# A minibinder against a mixed polar and nonpolar face of an ArsR regulator

The site on this target, an ArsR family transcriptional regulator from Alphaproteobacteria, posed a problem of mixed chemistry. Leucine, valine and aromatic side chains lay among charged groups, glutamines and accessible backbone. A binder had to cover the nonpolar surface while compensating any polar groups that it cut off from water.

Target sequence: MDMNEALMALDNPIRRRILVWLKDRSNFPPPLPEHADVDGVCVGYIQEKAGVSQSTISTYMSLLKRAGLVASERHGRFTFYRRNEPAIRTFLDRLGGEIGQGGHSSEDIDE

Starting minibinder, 90 residues: MKTRKERVKTLKEVRKEFVKEFKKNKVPKEGQKKILDDINHVPDTPEEAEHALQMFEQYIFVVLKKNGIKEKDTIKLTEKLIKKLRRVFD

The predicted pose of the binder on its target:
């Protein structure tokens, strides 16, 4: 997990909104029956809900994926995205540890 | 790959073919506009073209389904439209 890459990926309200929407599959229309067991939401639904262009949504999902905040899976010609819950939890824990209450003293730095 | 001028000309022809398919399949005007607006950009490299076609396919599919086209017809129409759009980059 690269903290700077995660912070940069989240420096956009629509990208943060995408992560929020992905918390609950009911934020999107039902999938095709053959996709009912696929974990995630197809990029076409994400694009339609966000109301942005193809090039914009492609860039946004790439930034979130490179940061490790989402994972993708191809199913036929469809690409599905889901939240990377362990990575998101790690990011929030690290950010909280660095700038939140109970941060480490400089004395704990051993490198 | 065609010149940019040739690709723009081919895209104009393909857009007309899209409109014919939309009429044949009774696609509502709202759905037609969303799709036609999304395909306005012409990628400059084969790698960009393949990525763009994949993204267009997924968006076209979603828009058609949301606009009431039956699932079986949505799949077939989407594939037909992508085949036409691929000609822009031949």
């Amino acid at each position: 997990m690269d903290m700077n890459e995660a912070l940069m990926a989240l420096d956009n309200p629509i990208r943060r909104r995408i992560l929020v929407w992905l918390k609950d599959r009911s934020n999107f229309p039902p999938p095709l029956p053959e996709h009912a067991d696929v974990d995630g939401v197809c990029v076409g639904y994400i694009q339609e809900k966000a109301g942005v262009s193809q090039s914009t949504i492609s860039t946004y999902m790439s930034l979130l994926k490179r940061a490790g905040l989402v994972a993708s899976e191809r199913h036929g010609r469809f690409t599905f995205y889901r939240r990377n819950e362990p990575a998101i939890r790690t990011f929030l824990d690290r950010l909280g540890g660095e700038i939140g209450q109970g941060g480490h003293s400089s004395e704990d730095i051993d490198e | 790959m065609k010149t940019r001028k040739e690709r723009v000309k081919t895209l104009k022809e393909v857009r007309k073919e899209f409109v014919k398919e939309f009429k044949k399949n009774k696609v509502p005007k709202e759905g037609q506009k969303k799709i036609l607006d999304d395909i306005n950009h012409v990628p400059d490299t084969p790698e960009e073209a393949e990525h763009a076609l994949q993204m267009f396919e997924q968006y076209i599919f979603v828009v058609l389904k949301k606009n009431g086209i039956k699932e079986k017809d949505t799949i077939k129409l989407t594939e037909k439209l992508i085949k036409k759009l691929r000609r822009v980059f031949d």

Every structure and outcome described here was computed, and none rests on a binding measurement.

The starting binder met the target mainly through helix 3, with further contacts from helices 2 and 4. Each trial applied one or more swaps to the running best and was compared with it.

## Along binder helix 3

Trial 1 made the swap p.Glu57Met in helix 3, where the glutamate had rested against target Arg77 and formed a salt bridge with it. Predicted affinity fell, and the starting design remained the running best. The variant could not be placed on the target with confidence, so the methionine's contacts were unknown. In this background, the charge pair may have helped to settle the binder's position.

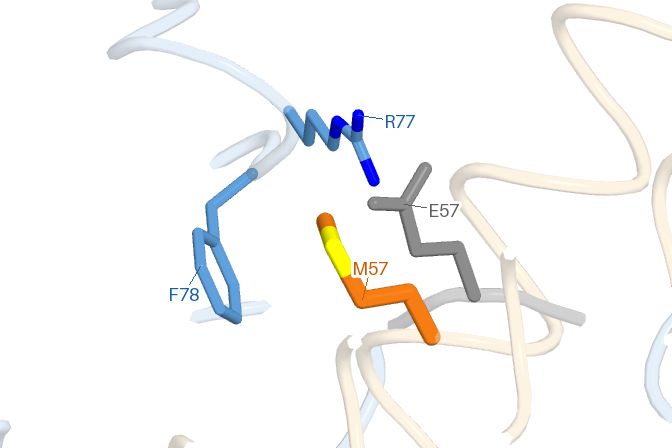
The p.Glu57Met swap beside target Arg77 and Phe78, with the old side chain gray, the new one orange and target residues blue. The close-ups each come from a single predicted structure, whose polar contacts are dashed; a bond that most other predictions lack is treated as absent in the text.

Trial 2 introduced p.Tyr59Gly, removing a helix 3 ring that had lain against target Gln47 and Glu48. The variant was expected to be a weaker binder and was dropped. No reliable model of the complex emerged. Glycine offers no side chain for packing and tends to loosen a helix, and either effect could have contributed.

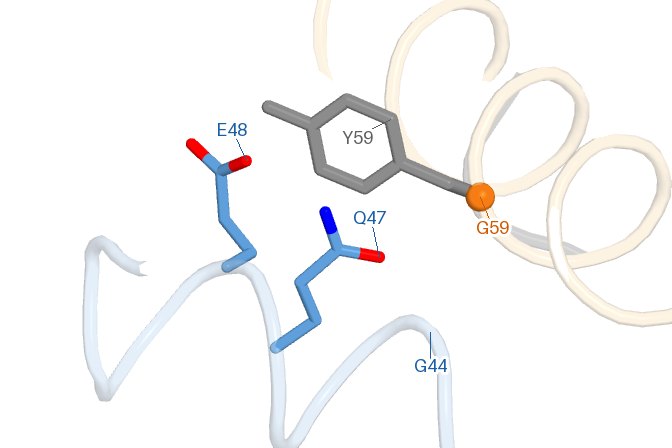
The p.Tyr59Gly swap with target Gly44, Gln47 and Glu48.

Trial 3 combined p.Val42Ile, p.Phe61Pro and p.Lys65Leu. Binder Val42 sat in a loop without lasting contact with the target. In helix 3, Phe61 had touched target Leu32 and Phe78, and Lys65 had also leaned on Leu32. Predicted affinity rose sharply, and all three swaps entered the running best.

Neither Ile42 nor Pro61 held a steady contact, and Leu65 only grazed target Leu32 and Tyr45, so the contacts did not explain the gain. Removing the bulky ring, or bending the helix at the proline, might have let neighboring residues seat better, and leucine might have suited the nonpolar surroundings better than lysine. No swap was tested alone, so none could be given the credit.

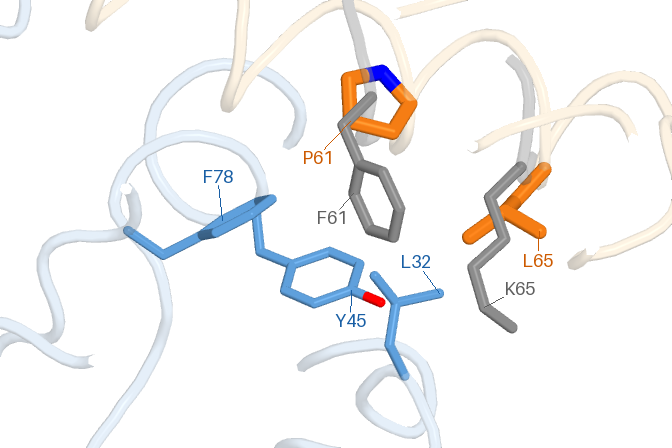
The p.Phe61Pro and p.Lys65Leu swaps near target Leu32, Tyr45 and Phe78.

Trial 4 tested p.Val62Ile at a helix 3 position that nestled against target Gly44, Tyr45 and Glu48. By the score, the result was inferior, and valine stayed. Isoleucine reached the same residues and found no new partner. Because a glycine lets a neighbor come very close to the backbone, valine had probably filled the available space, leaving little room for another carbon.

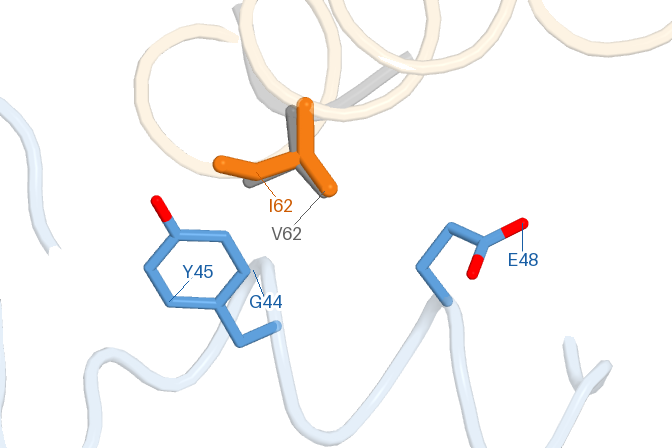
The p.Val62Ile swap facing target Gly44, Tyr45 and Glu48.

In trial 5, p.Met55Gln replaced a helix 3 methionine that had packed against target Val43 and Gln54. This design was expected to be a much weaker binder and was set aside. The glutamine still touched target Gln54 but no longer reached Val43. Elsewhere, binder Glu71 came against target Leu32, and binder Arg86 was no longer near the like charge of target Arg77. The likeliest cost was the loss of nonpolar cover for Val43, which an amide of similar length would supply poorly.

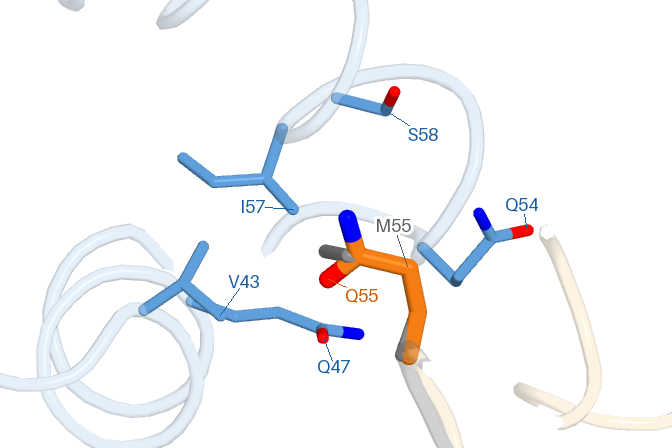
The p.Met55Gln swap among target Val43, Gln47, Gln54, Ile57 and Ser58.

## The target strand at Phe78 and Thr79

Trial 6 made the swap p.Gln58Phe in helix 3. The glutamine had fitted against target Val43 and Phe78 while forming a hydrogen bond to the backbone of target Thr79. Predicted affinity fell steeply, leaving the running best unchanged. The bound arrangement was too uncertain to interpret. A phenyl ring could not have made that hydrogen bond and may also have been too bulky for the space.

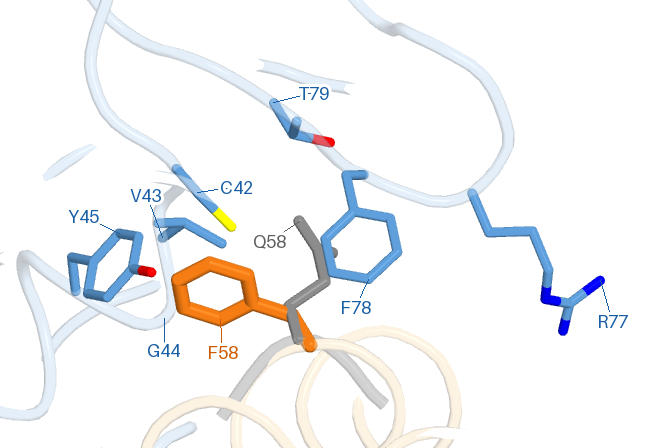
The p.Gln58Phe variant laid onto the earlier design's pose, near target Val43, Phe78 and Thr79.

Trial 7 put a flexible side chain in the same place with p.Gln58Met, again replacing the glutamine that touched target Val43, Phe78 and the Thr79 backbone. It was far inferior by the score and was not kept. Methionine packed against target Cys42, Val43, Phe78 and Thr79, but the hydrogen bond was gone. Broader packing apparently could not stand in for a neutral amide paired with the strand's backbone.

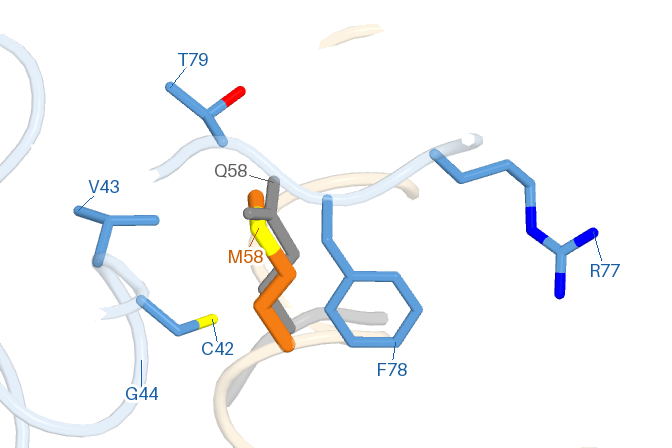
The p.Gln58Met swap with target Cys42, Val43, Phe78 and Thr79.

## Around target Gln54 and Ser58

Trial 8 brought together p.Asp38Thr, p.Met55Ile and p.Arg86His. From helix 2, binder Asp38 had hydrogen bonded to target Gln47 and the backbone of target Gln54, and had also packed against the latter residue. Binder Met55 had covered target Val43 and Gln54, while Arg86 in helix 4 had sat near target Arg77. The combination was expected to bind far more weakly and was discarded.

It yielded no trustworthy complex. Any relief of repulsion between the arginines was presumably outweighed by disturbing the aspartate's hydrogen bonds or the methionine's packing, although the effects could not be separated.

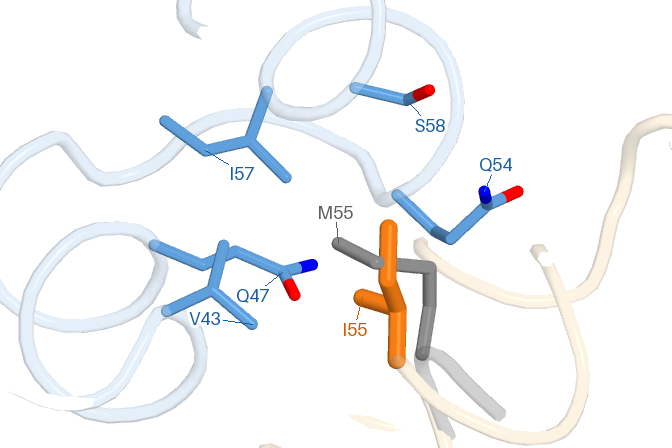
The p.Met55Ile swap among target Val43, Gln47, Gln54, Ile57 and Ser58.

Trial 9 used p.Phe56Trp to enlarge a helix 3 ring that had rested on target Gln54. Predicted affinity rose, and the variant became the running best. Tryptophan lay against the same glutamine and gained no additional partner. Its broader, more polarizable face plausibly covered that residue more fully, since aromatic rings can pack well against flat amide groups.

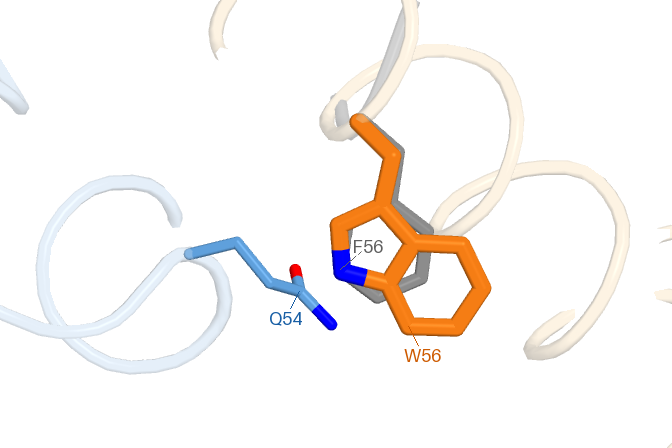
The p.Phe56Trp swap next to target Gln54.

Trial 10 comprised p.Asp38Phe, p.Glu50Leu and p.Glu57Tyr. Binder Asp38 had bonded to target Gln47 and the Gln54 backbone. In helix 3, Glu50 had no regular partner on the target, and Glu57 had paired with target Arg77. By the score this design was far inferior, and none of its swaps was retained.

Its placement on the target was unresolved. Putting a large nonpolar ring in place of the aspartate was a plausible cause. However, the binder also lost three negative charges at once, and no single swap could be blamed.

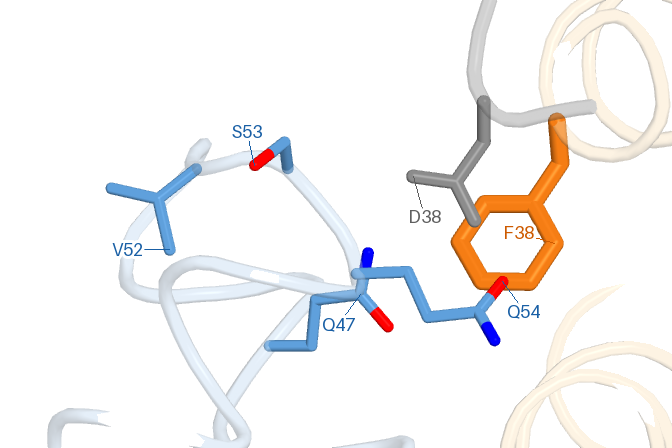
The p.Asp38Phe swap with target Gln47, Val52, Ser53 and Gln54.

Trial 11 applied p.Glu13Lys, p.His51Asn and p.Gln54Glu. Binder Glu13, in helix 1, had made no steady contact. In helix 3, His51 had hydrogen bonded to target Ser58, and the binder's own Gln54 had just brushed target Arg74. Predicted affinity was essentially unchanged, so the running best stood.

Lys13 remained without a partner, Asn51 preserved the bond to Ser58, and Glu54 formed a salt bridge with Arg74. Binder Met55 shifted from target Gln54 to Ser58, and binder Gln58 lost a contact it had been making with target Cys42. The new salt bridge may have done little more than repay the cost of removing water from its charges, or the swaps may have offset one another.

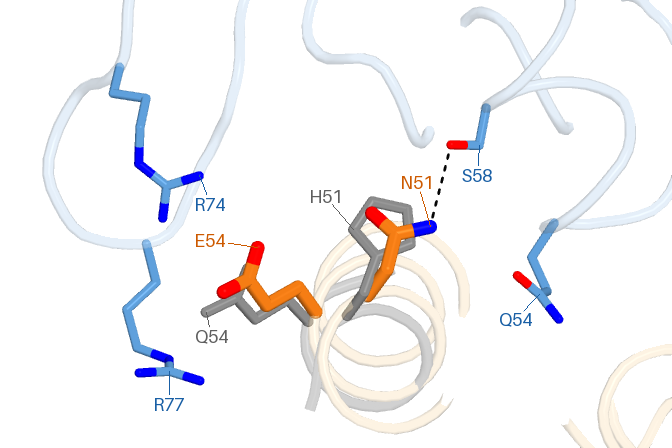
The binder swaps p.His51Asn and p.Gln54Glu with target Gln54, Ser58, Arg74 and Arg77.

## Target Arg77, the adjoining strand and the flanks

Trial 12 tested p.Gln58Leu. In the running best, this glutamine had touched target Cys42, Val43 and Phe78 and bonded to the Thr79 backbone. A much weaker binder was predicted, and glutamine was kept. The leucine's contacts could not be read from so uncertain a complex. Like phenylalanine and methionine, it lacked the amide, and its branched shape may have fitted poorly as well.

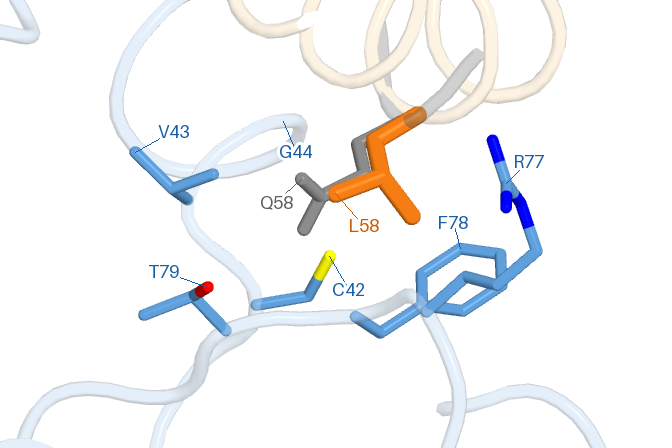
The p.Gln58Leu variant laid onto the earlier design's pose, near target Cys42, Val43, Phe78 and Thr79.

Trial 13 applied p.Glu57Met, the swap from trial 1, to the current running best, in which the glutamate still packed against target Arg77 and formed a salt bridge with it. The variant was superior by the score and became the running best.

Methionine kept the packing against Arg77 without the charge pair. Binder His51 and Met55 gained packing against target Ser58, and Leu65 settled onto target Leu32, while binder Gln58 drew away from target Cys42. The swaps accepted since trial 1 may have secured the binder enough to make the salt bridge dispensable, allowing a closer fit elsewhere. The same swap thus had opposite predicted effects in two backgrounds.

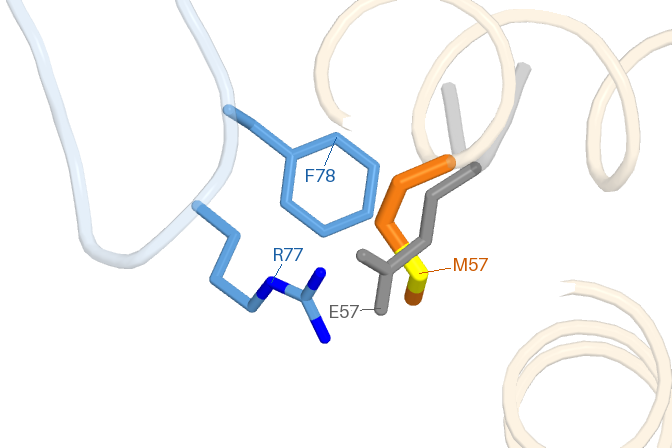
The p.Glu57Met swap with target Arg77 and Phe78.

Trial 14 joined p.Asp38Trp, p.Lys66Leu and p.Glu71Asp. Binder Asp38 had held its bonds to target Gln47 and the Gln54 backbone, Lys66 in helix 3 had formed a salt bridge with target Glu48, and Glu71 in helix 4 had touched target Pro33. Predicted affinity fell by a wide margin, and the swaps were rejected.

No dependable binding geometry was found. Removing polar partners from separate parts of the site could account for that. Every design that replaced Asp38 fared badly, but each carried other swaps too.

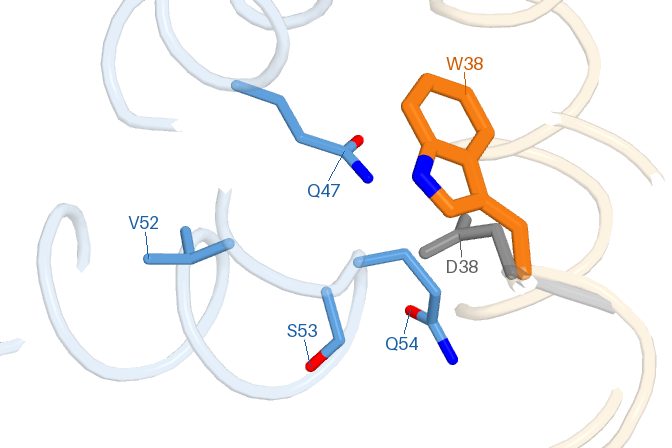
The p.Asp38Trp swap, with the variant laid onto the earlier design's pose, near target Gln47, Val52, Ser53 and Gln54.

Trial 15 placed p.Arg86Pro late in helix 4, where the arginine by then had no persistent contact with the target. The design proved far inferior by the score and was not carried forward. Proline made no steady contact either, so the interface offered no direct explanation. Lacking a backbone amide hydrogen, it may have disrupted helix 4 and that helix's support of the binding face.

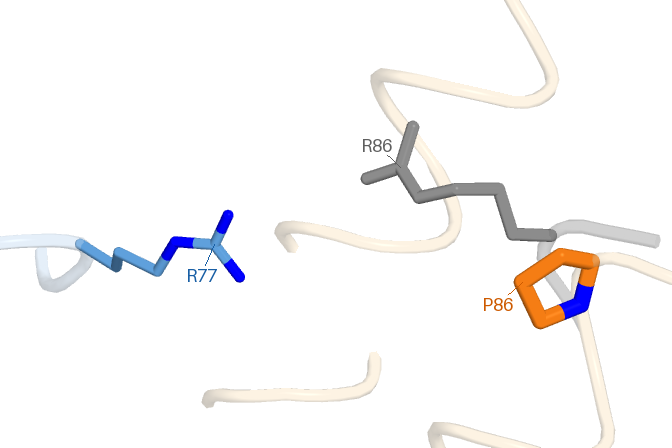
The p.Arg86Pro swap shown with target Arg77.

Trial 16 made the swap p.Gln58Glu, adding charge while preserving the shape that had fitted target Val43, Phe78 and the Thr79 backbone. The variant was expected to be a far weaker binder, and the running best was retained.

Glutamate kept the packing and a backbone hydrogen bond, added packing and another hydrogen bond with Thr79, and formed a salt bridge with target Arg74. These contacts did not explain the loss. Partly burying a carboxylate may have cost more than they returned, which would fit a preference for a polar but neutral side chain across all the swaps tried here.

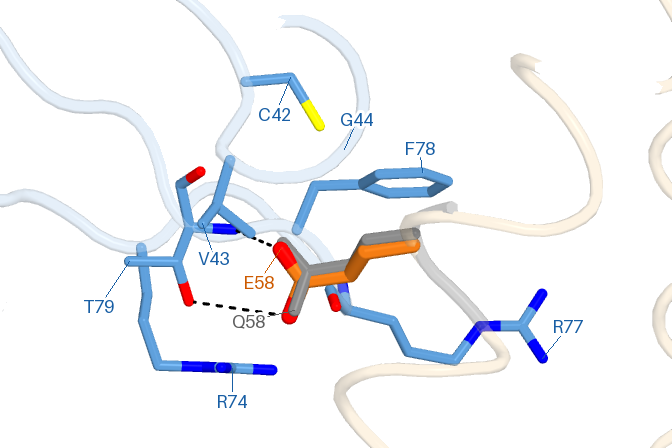
The p.Gln58Glu swap with target Val43, Arg74, Phe78 and Thr79.

## The whole interface

The best design overall came from trial 13 and carried p.Val42Ile, p.Phe56Trp, p.Glu57Met, p.Phe61Pro and p.Lys65Leu. It was expected to be a far stronger binder than the starting design, and its interface was modelled with confidence.

Final sequence: MKTRKERVKTLKEVRKEFVKEFKKNKVPKEGQKKILDDINHIPDTPEEAEHALQMWMQYIPVVLLKNGIKEKDTIKLTEKLIKKLRRVFD

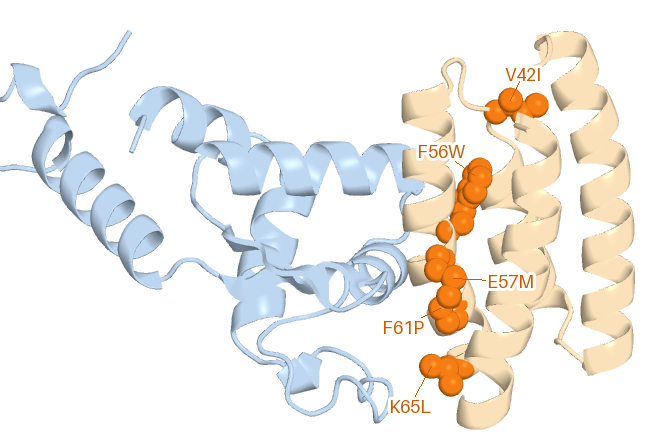
The whole final complex, with the target pale blue, the binder pale orange and side chains that differ from the start as orange spheres.

The predictions favored an interface carried by binder helix 3. Their clearest preference was for Gln58, a neutral amide that packed against target Val43 and Phe78 while bonding to the Thr79 backbone. Around it they favored nonpolar Met55 over target Val43, compact Val62 against target Gly44, and broad rings on the polar surface, with Trp56 on target Gln54 and Tyr59 on target Gln47 and Glu48. Met57 beside target Arg77 was preferred only in the later background, and Ile42, Pro61 and Leu65 were supported only as a group.

The best design also kept polar partners around that center: binder Asp38 for target Gln47 and the Gln54 backbone, Lys34 and Lys66 for target Glu48, and His51 for target Ser58, although none was tested alone. The predictions disfavored a nonpolar or acidic residue at binder position 58, an amide at 55, extra bulk at 62, glycine at 59 and proline at 86. Added contacts and salt bridges did not by themselves signal higher predicted affinity.